The binder covered a patch of strands and loops on its target, a polyketide cyclase, where methionine, tryptophan and proline side chains formed a nonpolar surface with polar and acidic groups nearby. All structures and binding effects described here were computed, and none is an experimental finding.

Target sequence: MPTPIDVTFERTFNGTPRRIYQLLAEMGTSQDAIWPFASQPFMRTAGPLTPGVTEEWHNGIHALLESAEPERSIVWRIDTEGIDGTHAFSLAQDGRKVTLTHRLSATLSDTEGRLLWRRLEEAHERSINGLFDKLARVLKR

Starting minibinder, 84 residues: ELEAALDKLKYFDEETSIQYLTPFPRFYFKDRGVIISKEKQKEYKKEITKIVEEAFSSDPEPDLDLLKKEYRKFHKRVEKEYLG

In silico complex, binder last:
């Protein structure tokens, strides 16, 4: 039986949707300013975010860009055996601040997906919190 | 580029090296207009895993020079197959 997961992390930042979107769009590239973990490699195809073309890989998870709406959202379609779904960043203006949401919404296979998620669940939480911490530091500049 | 990727291996343990080097051909060749089939990706994963495991079995410590040498050899073979 496939197992659904739906995990959301959210934090509010000082900054603009344009700046935050740019930092997210550059993650995994040579311009990456916000990926916090030197010992956890991150790969991304070169160039601008192009739906259907741009791919990323981190923490054992492959994804293909499904959609990118400047200053509003980036949706990655997961292309990893055992997990079927998306992870996405979305931005909402909240007065002079911006709320950034990361949502992982997927279905796990009974065997491979559950084993993979058991391994990755804590790592995912640490990665998103570490990313948000570094983003906050970058935005103070 | 391949050499920049290999320079990062000094920071990685065995598992991380496998996880890093396995997807590298997919990204390298896609940036050059070549899509590696899923079947070939699985084959390459097995080859890359063996290369890394051999280098990390060395005493008294992992043989990073062997790892880089064997991975370059693998990569040049695959590059010739796809790009000539």
């Amino acid at each position: 039986m496939p197992t659904p997961i739906d995990v959301t992390f959210e934090r509010t930042f000082n900054g603009t949707p344009r700046r935050i979107y740019q930092l997210l769009a550059e993650m995994g590239t040579s311009q990456d300013a916000i990926w916090p973990f030197a010992s956890q490699p991150f790969m991304r195809t070169a160039g601008p975010l192009t739906p259907g073309v741009t791919e990323e890989w981190h923490n054992g998870i492959h994804a293909l860009l499904e959609s990118a709406e400047p200053e509003r959202s980036i949706v990655w379609r997961i292309d990893t055996e055992g997990i079927d779904g998306t992870h996405a960043f979305s931005l909402a203006q909240d007065g002079r601040k911006v709320t950034l949401t990361h949502r992982l919404s997927a279905t796990l296979s009974d065997t491979e997906g559950r084993l993979l998620w058991r391994r990755l669940e804590e790592a995912h939480e640490r990665s998103i919190n570490g990313l948000f911490d570094k983003l906050a530091r970058v935005l103070k500049r | 580029e391949l050499e920049a990727a290999l320079d990062k291996l000094k920071y990685f343990d065995e598992e991380t090296s496998i996880q890093y080097l396995t997807p590298f051909p997919r990204f390298y060749f896609k940036d050059r207009g070549v899509i590696i089939s899923k079947e070939k990706q699985k084959e390459y994963k097995k080859e890359i895993t063996k290369i890394v495991e051999e280098a990390f079995s060395s005493d008294p410590e992992p043989d990073l020079d062997l790892l880089k040498k064997e991975y370059r050899k693998f990569h040049k073979r695959v590059e010739k197959e796809y790009l000539g």

Most starting contacts came from the binder's second helix. Its Gln19, Tyr20, Pro23, Phe24 and Phe27 lay across target Pro41, Met43 and Trp57. Binder Arg26 and Lys30 formed salt bridges with target Glu55, and binder Asp31 reached the target loop containing Thr45 and Ala46.

## Trial 1: F24I

With F24I on the binder, predicted affinity decreased relative to the starting design. Phe24, in the second helix, had rested against target Met43. The isoleucine variant could not be placed reliably on the target, so its contacts were unknown, although a shorter side chain may have reached the methionine less well. The starting design remained the current lead.

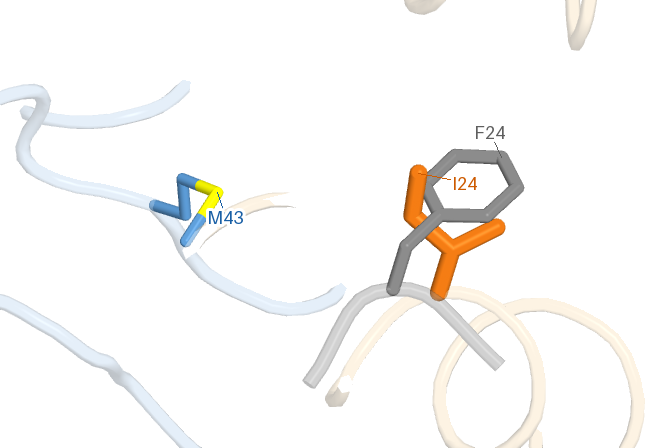
The F24I swap, with the old side chain in gray, the new one in orange and target Met43 in blue. Each close-up shows one of several predicted models, with close polar atoms joined by dashes; the text follows the consensus of the predictions, so the two can differ.

## Trial 2: P23V

Benchmarked against the current lead, the P23V variant ranked far higher for predicted binding. Valine kept proline's contacts with target Met43 and Trp57 and added target His62. Elsewhere, binder Tyr11 met target Ala38, while binder Arg26 lost a hydrogen bond to His62. Proline lacks the amide hydrogen used in helical hydrogen bonding, so replacing it may have let the second helix settle better on the nonpolar patch. The swap was carried forward.

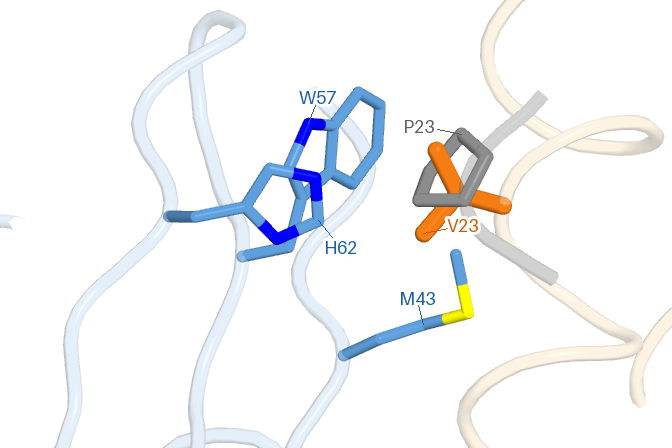
P23V beside target Met43, Trp57 and His62.

## Trial 3: F29L

According to the prediction, F29L made the binder better at holding the target. Neither residue at this second-helix position made lasting contact with the target. Binder Tyr20, however, gained contact with target Trp57, and binder Arg26 recovered its hydrogen bond to target His62 while losing a salt bridge to target Asp79. The effect was presumably indirect. Leu29 joined the current lead.

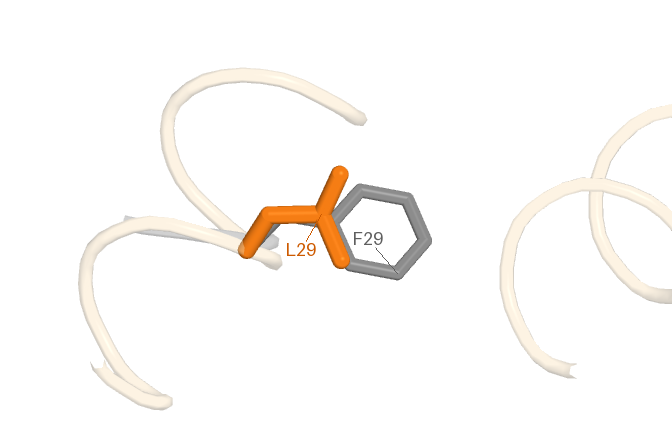
F29L, with no target residue near enough to be drawn.

## Trial 4: R26K

With R26K on the binder, modelled affinity roughly matched that of the current lead. Lysine preserved the salt bridge to target Glu55 but lacked arginine's hydrogen bond to target His62. This suggested that the hydrogen bond added little and that either positive side chain suited the acidic partner. Arg26 was retained.

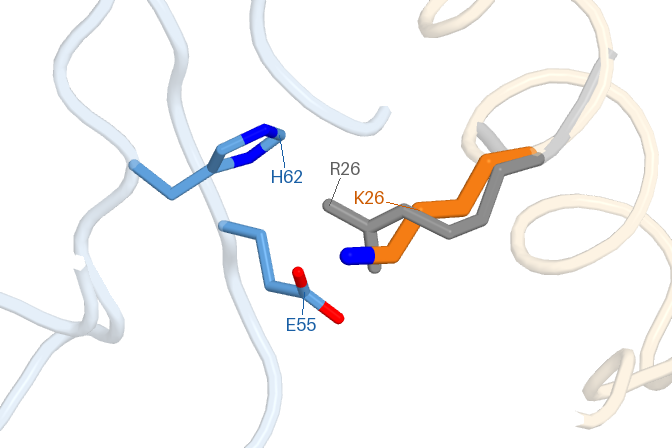
R26K with target Glu55 and His62.

## Trial 5: Q19E and P25L

Compared with the current lead, the variant carrying Q19E and P25L ranked higher for computed binding. Glu19 lay against target Trp57 as glutamine had, and position 25 made no persistent target contact before or after. Binder Arg26 lost its hydrogen bond to target His62. The contacts did not explain the gain. Removing another proline may have steadied the second helix, but this trial could not separate the swaps. Both were carried forward.

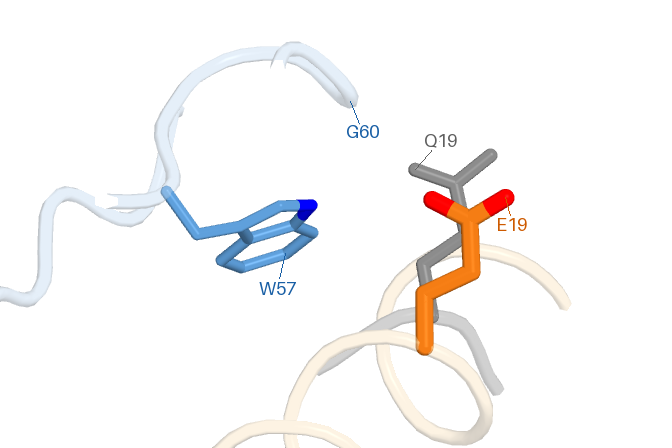
Q19E near target Trp57 and Gly60.

## Trial 6: Y20L and D31T

Together, Y20L and D31T were predicted to make the binder far worse at holding the target. Tyr20 had spanned target Pro41, Met43 and Trp57, whereas leucine reached only Met43. Thr31 kept the hydrogen bond to the backbone of target Ala46 but lost aspartate's packing against Thr45 and Ala46. Binder Thr16 also left Pro41, although binder Arg26 regained its bond to target His62. Reduced coverage at either edited site could have been responsible, and neither swap was kept.

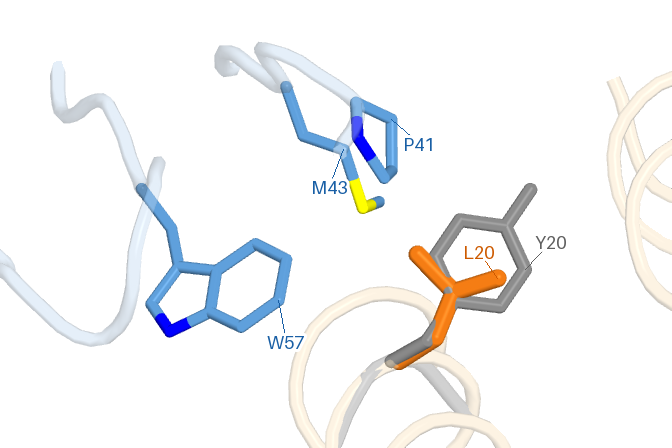
Y20L with target Pro41, Met43 and Trp57.

## Trial 7: E19N and F27P

With E19N and F27P on the binder, predicted affinity fell far below that of the current lead. Glu19 had touched target Trp57, and Phe27 had covered target Met43, Arg44, Thr45, Glu55, Glu56 and Trp57. No dependable bound arrangement emerged for the variant. Proline removed a broad aromatic surface and may have distorted the helix, though a contribution from Asn19 could not be excluded. Both swaps were discarded.

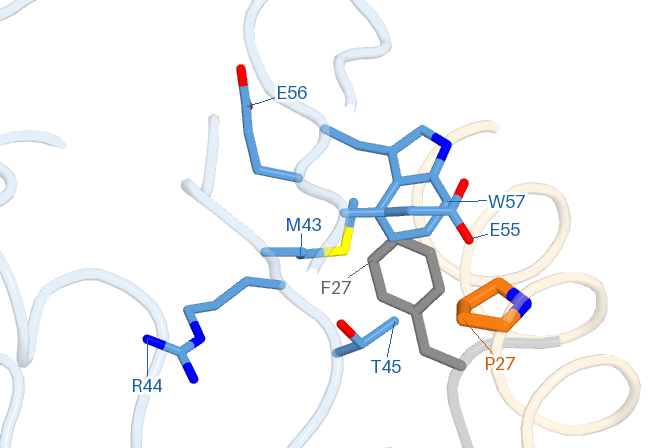
F27P among target Met43, Arg44, Thr45, Glu55, Glu56 and Trp57.

## Trial 8: R26K

Set against the current lead, which now contained Glu19 and Leu25, the R26K variant ranked about equally for predicted binding. Arginine and lysine each formed the salt bridge with target Glu55, and binder Lys30 picked up packing against target Val53. The two positive residues again appeared interchangeable, and Arg26 stayed.

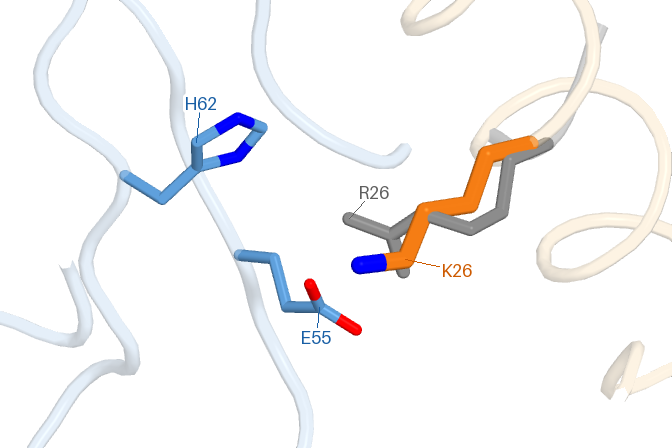
R26K alongside target Glu55 and His62.

## Trial 9: D31L

In the prediction, D31L left the binder worse at holding the target. Leucine still touched target Ala46 but lost the hydrogen bond to its backbone and the contact with target Thr45. Binder Thr16, Tyr20 and Phe24 also lost their respective contacts with target Pro41, Trp57 and Met43. A leucine side chain cannot hydrogen-bond, and the wider losses suggested that aspartate's fit against this loop helped seat the whole helix. Asp31 was retained.

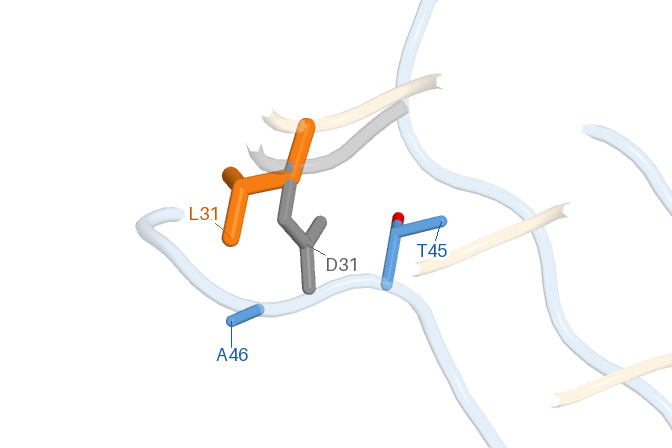
D31L next to target Thr45 and Ala46.

## Trial 10: F24D and D31S

With F24D and D31S on the binder, computed affinity decreased relative to the current lead. Asp24 only grazed target Met43, a nonpolar partner poorly suited to a carboxylate. Ser31 kept the hydrogen bond to the backbone of target Ala46 without packing against Thr45 or Ala46. Binder Thr16 parted from target Pro41, and binder Tyr20 from target Trp57. Lost packing at either site was a plausible cause, and the pair was dropped.

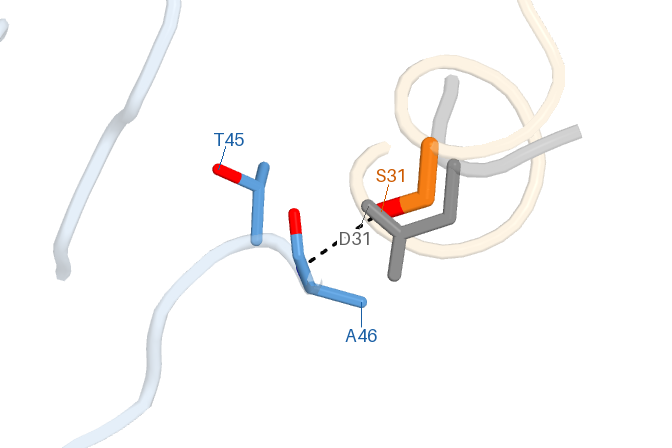
D31S with target Thr45 and Ala46.

## Trial 11: V23T and L29F

Benchmarked against the current lead, the variant with V23T and L29F ranked about equally for modelled binding. Threonine, similar to valine in shape, kept the contacts with target Met43 and Trp57 and touched target His62, which Val23 no longer reached. Position 29 still had no stable target contact, and binder Lys30 gained packing against target Val53. Restoring Phe29 brought no evident penalty, so leucine's earlier advantage may have depended on context or been offset here. The current lead was unchanged.

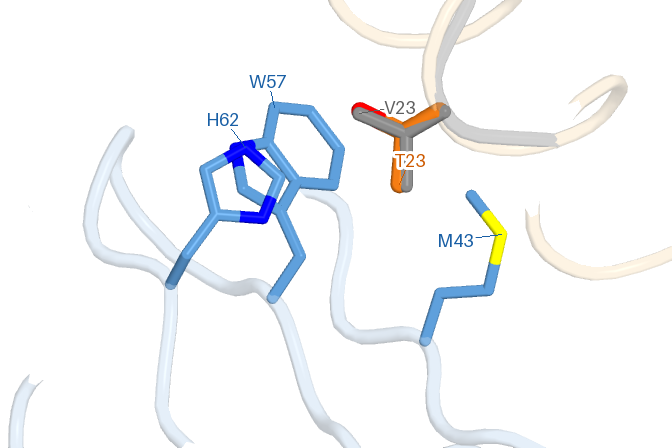
V23T beside target Met43, Trp57 and His62.

## Trial 12: F27H

According to the prediction, F27H made the binder far worse at holding the target. Histidine stayed against target Met43, Arg44 and Thr45 but lost the strand bearing Glu55, Glu56 and Trp57. Binder Tyr20 also lost Trp57. This single swap indicated that a smaller, more polar ring could not replace phenylalanine in bridging the two target strands. Phe27 was retained.

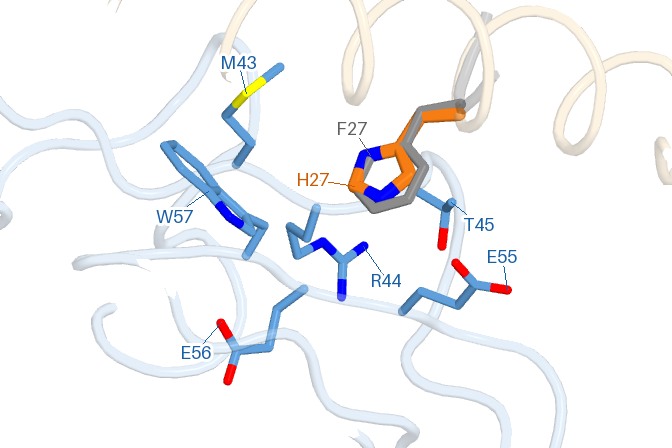
F27H among target Met43, Arg44, Thr45, Glu55, Glu56 and Trp57.

## Trial 13: R26W and D31Y

With R26W and D31Y on the binder, expected affinity dropped sharply relative to the current lead. Trp26 gave up the salt bridge with target Glu55 and found no consistent partner. Tyr31 touched target Ala46 but lost the backbone hydrogen bond and target Thr45. Binder Phe27 gained target His62, while binder Thr16 and Tyr20 lost target Pro41 and Trp57, respectively. Bulky aromatics seemed poor replacements for the polar links, though each swap's share was unresolved. Neither was kept.

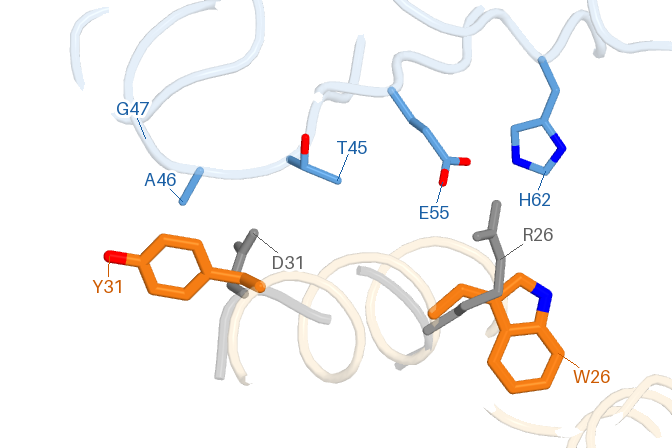
D31Y and R26W with target Thr45, Ala46, Gly47, Glu55 and His62.

## Trial 14: Y11D and V23T

The variant combining Y11D and V23T ranked about level with the current lead for predicted binding. In the first helix, Asp11 touched target Ala38 as tyrosine had. Thr23 again kept target Met43 and Trp57 and added His62, suggesting that a compact, branched side chain served here with or without a hydroxyl. The swaps were not adopted.

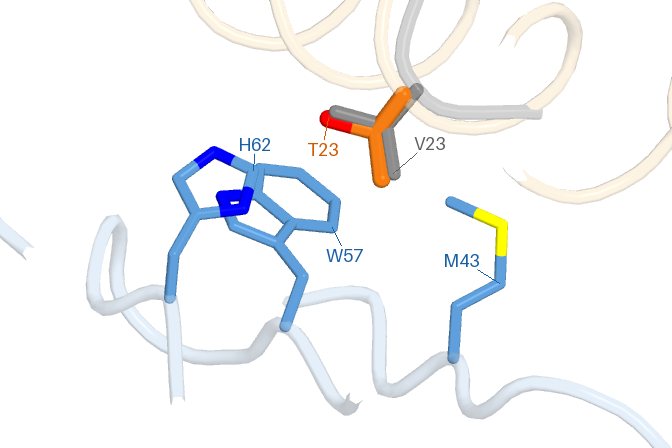
V23T with target Met43, Trp57 and His62.

## Trial 15: Y11D and E19Q

Y11D with E19Q was predicted to leave the binder about as able to hold the target as before. Position 11 kept its contact with target Ala38, and position 19 with target Trp57. The apparent indifference to charge at position 19 hinted that P25L had supplied the gain in trial 5, although the evidence was indirect. The current lead stood.

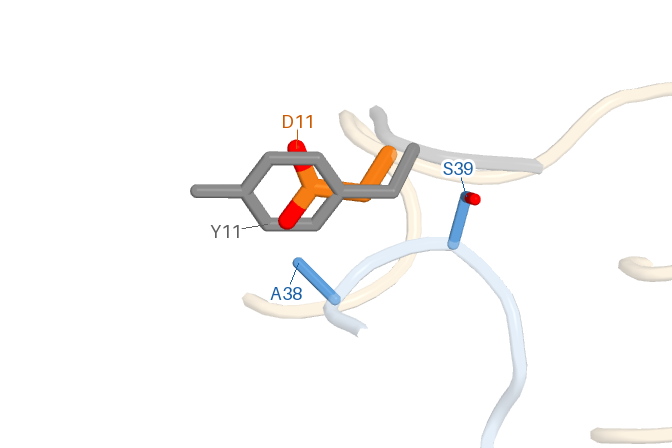
Y11D near target Ala38 and Ser39.

## Trial 16: F12L

With F12L on the binder, computed affinity approximately matched that of the current lead. From the loop between the first two helices, leucine met target Ser39 and Pro41 just as phenylalanine had. An aromatic ring therefore seemed unnecessary for this contact. The swap was not carried forward.

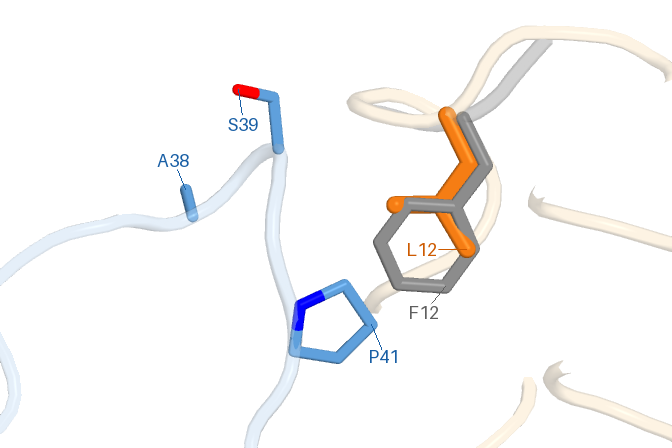
F12L beside target Ala38, Ser39 and Pro41.

## Trial 17: Y11D

Compared with the current lead, Y11D alone ranked about equally for predicted binding. Contact with target Ala38 survived the change from a large aromatic to a small acid, implying that this site demanded little of the side chain. The result also made it less likely that Y11D had masked an effect of V23T or E19Q. Tyr11 remained.

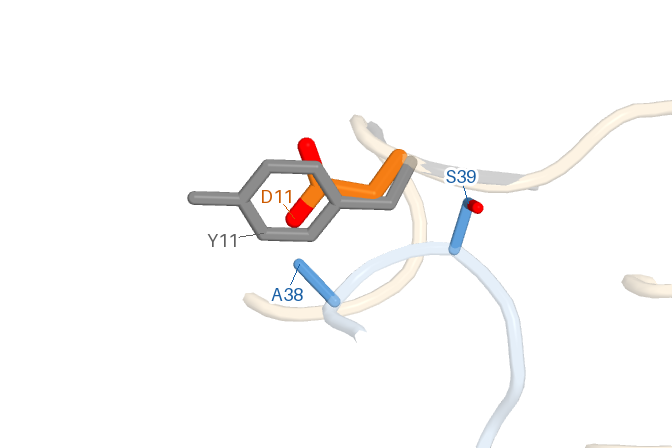
Y11D with target Ala38 and Ser39.

## Trial 18: F12I and Y20R

According to the prediction, F12I and Y20R together made the binder far worse at holding the target. Ile12 kept target Ser39 but lost Pro41, while Arg20 kept target Pro41 but lost Met43 and Trp57. Binder Tyr11 and Thr16 also came away from the target, although binder Arg26 regained its hydrogen bond to target His62. A charged residue probably suited the nonpolar patch poorly, but isoleucine's different branching may also have contributed. Both swaps were rejected.

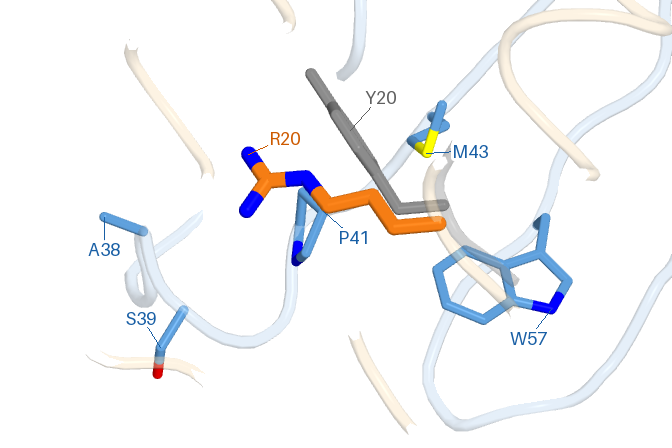
Y20R with target Ala38, Ser39, Pro41, Met43 and Trp57.

## The final design and the target's preferences

The best design overall came from trial 5. It carried Q19E, P23V, P25L and F29L, had a confidently modelled interface, and ranked far above the start for predicted binding.

Final sequence: ELEAALDKLKYFDEETSIEYLTVFLRFYLKDRGVIISKEKQKEYKKEITKIVEEAFSSDPEPDLDLLKKEYRKFHKRVEKEYLG

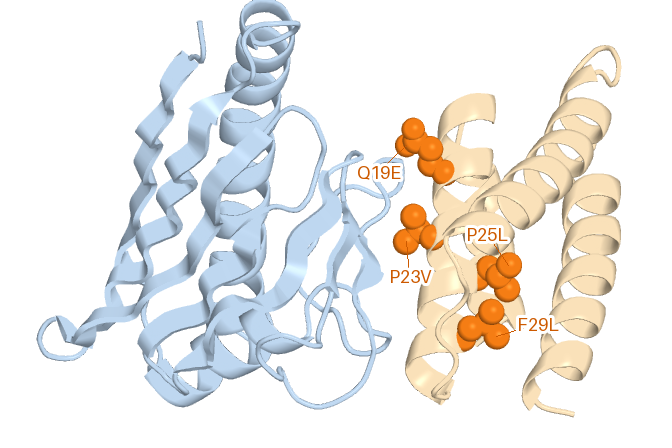
The final complex, with the target in pale blue, the binder in pale orange and side chains that differ from the start as orange spheres.

The predictions favored a helix laying nonpolar side chains across target Pro41, Met43 and Trp57. Binder Phe27 had the clearest support, followed by Phe24, while the case for Tyr20 rested on paired swaps. Position 23 favored a compact, branched residue, either valine or threonine. Among polar contacts, the predictions preferred binder Asp31, which both packed against the target loop and hydrogen-bonded to Ala46, and accepted arginine or lysine at position 26 opposite target Glu55.

The binder tolerated aspartate at position 11, leucine at 12, and glutamine or glutamate at 19. Leucines at 25 and 29 accompanied gains without steadily touching the target, though their individual value was less certain. The predictions argued against proline in the contact helix, smaller or more polar replacements for the aromatics at 20, 24 and 27, and bulky hydrophobic residues in place of the polar links to the target.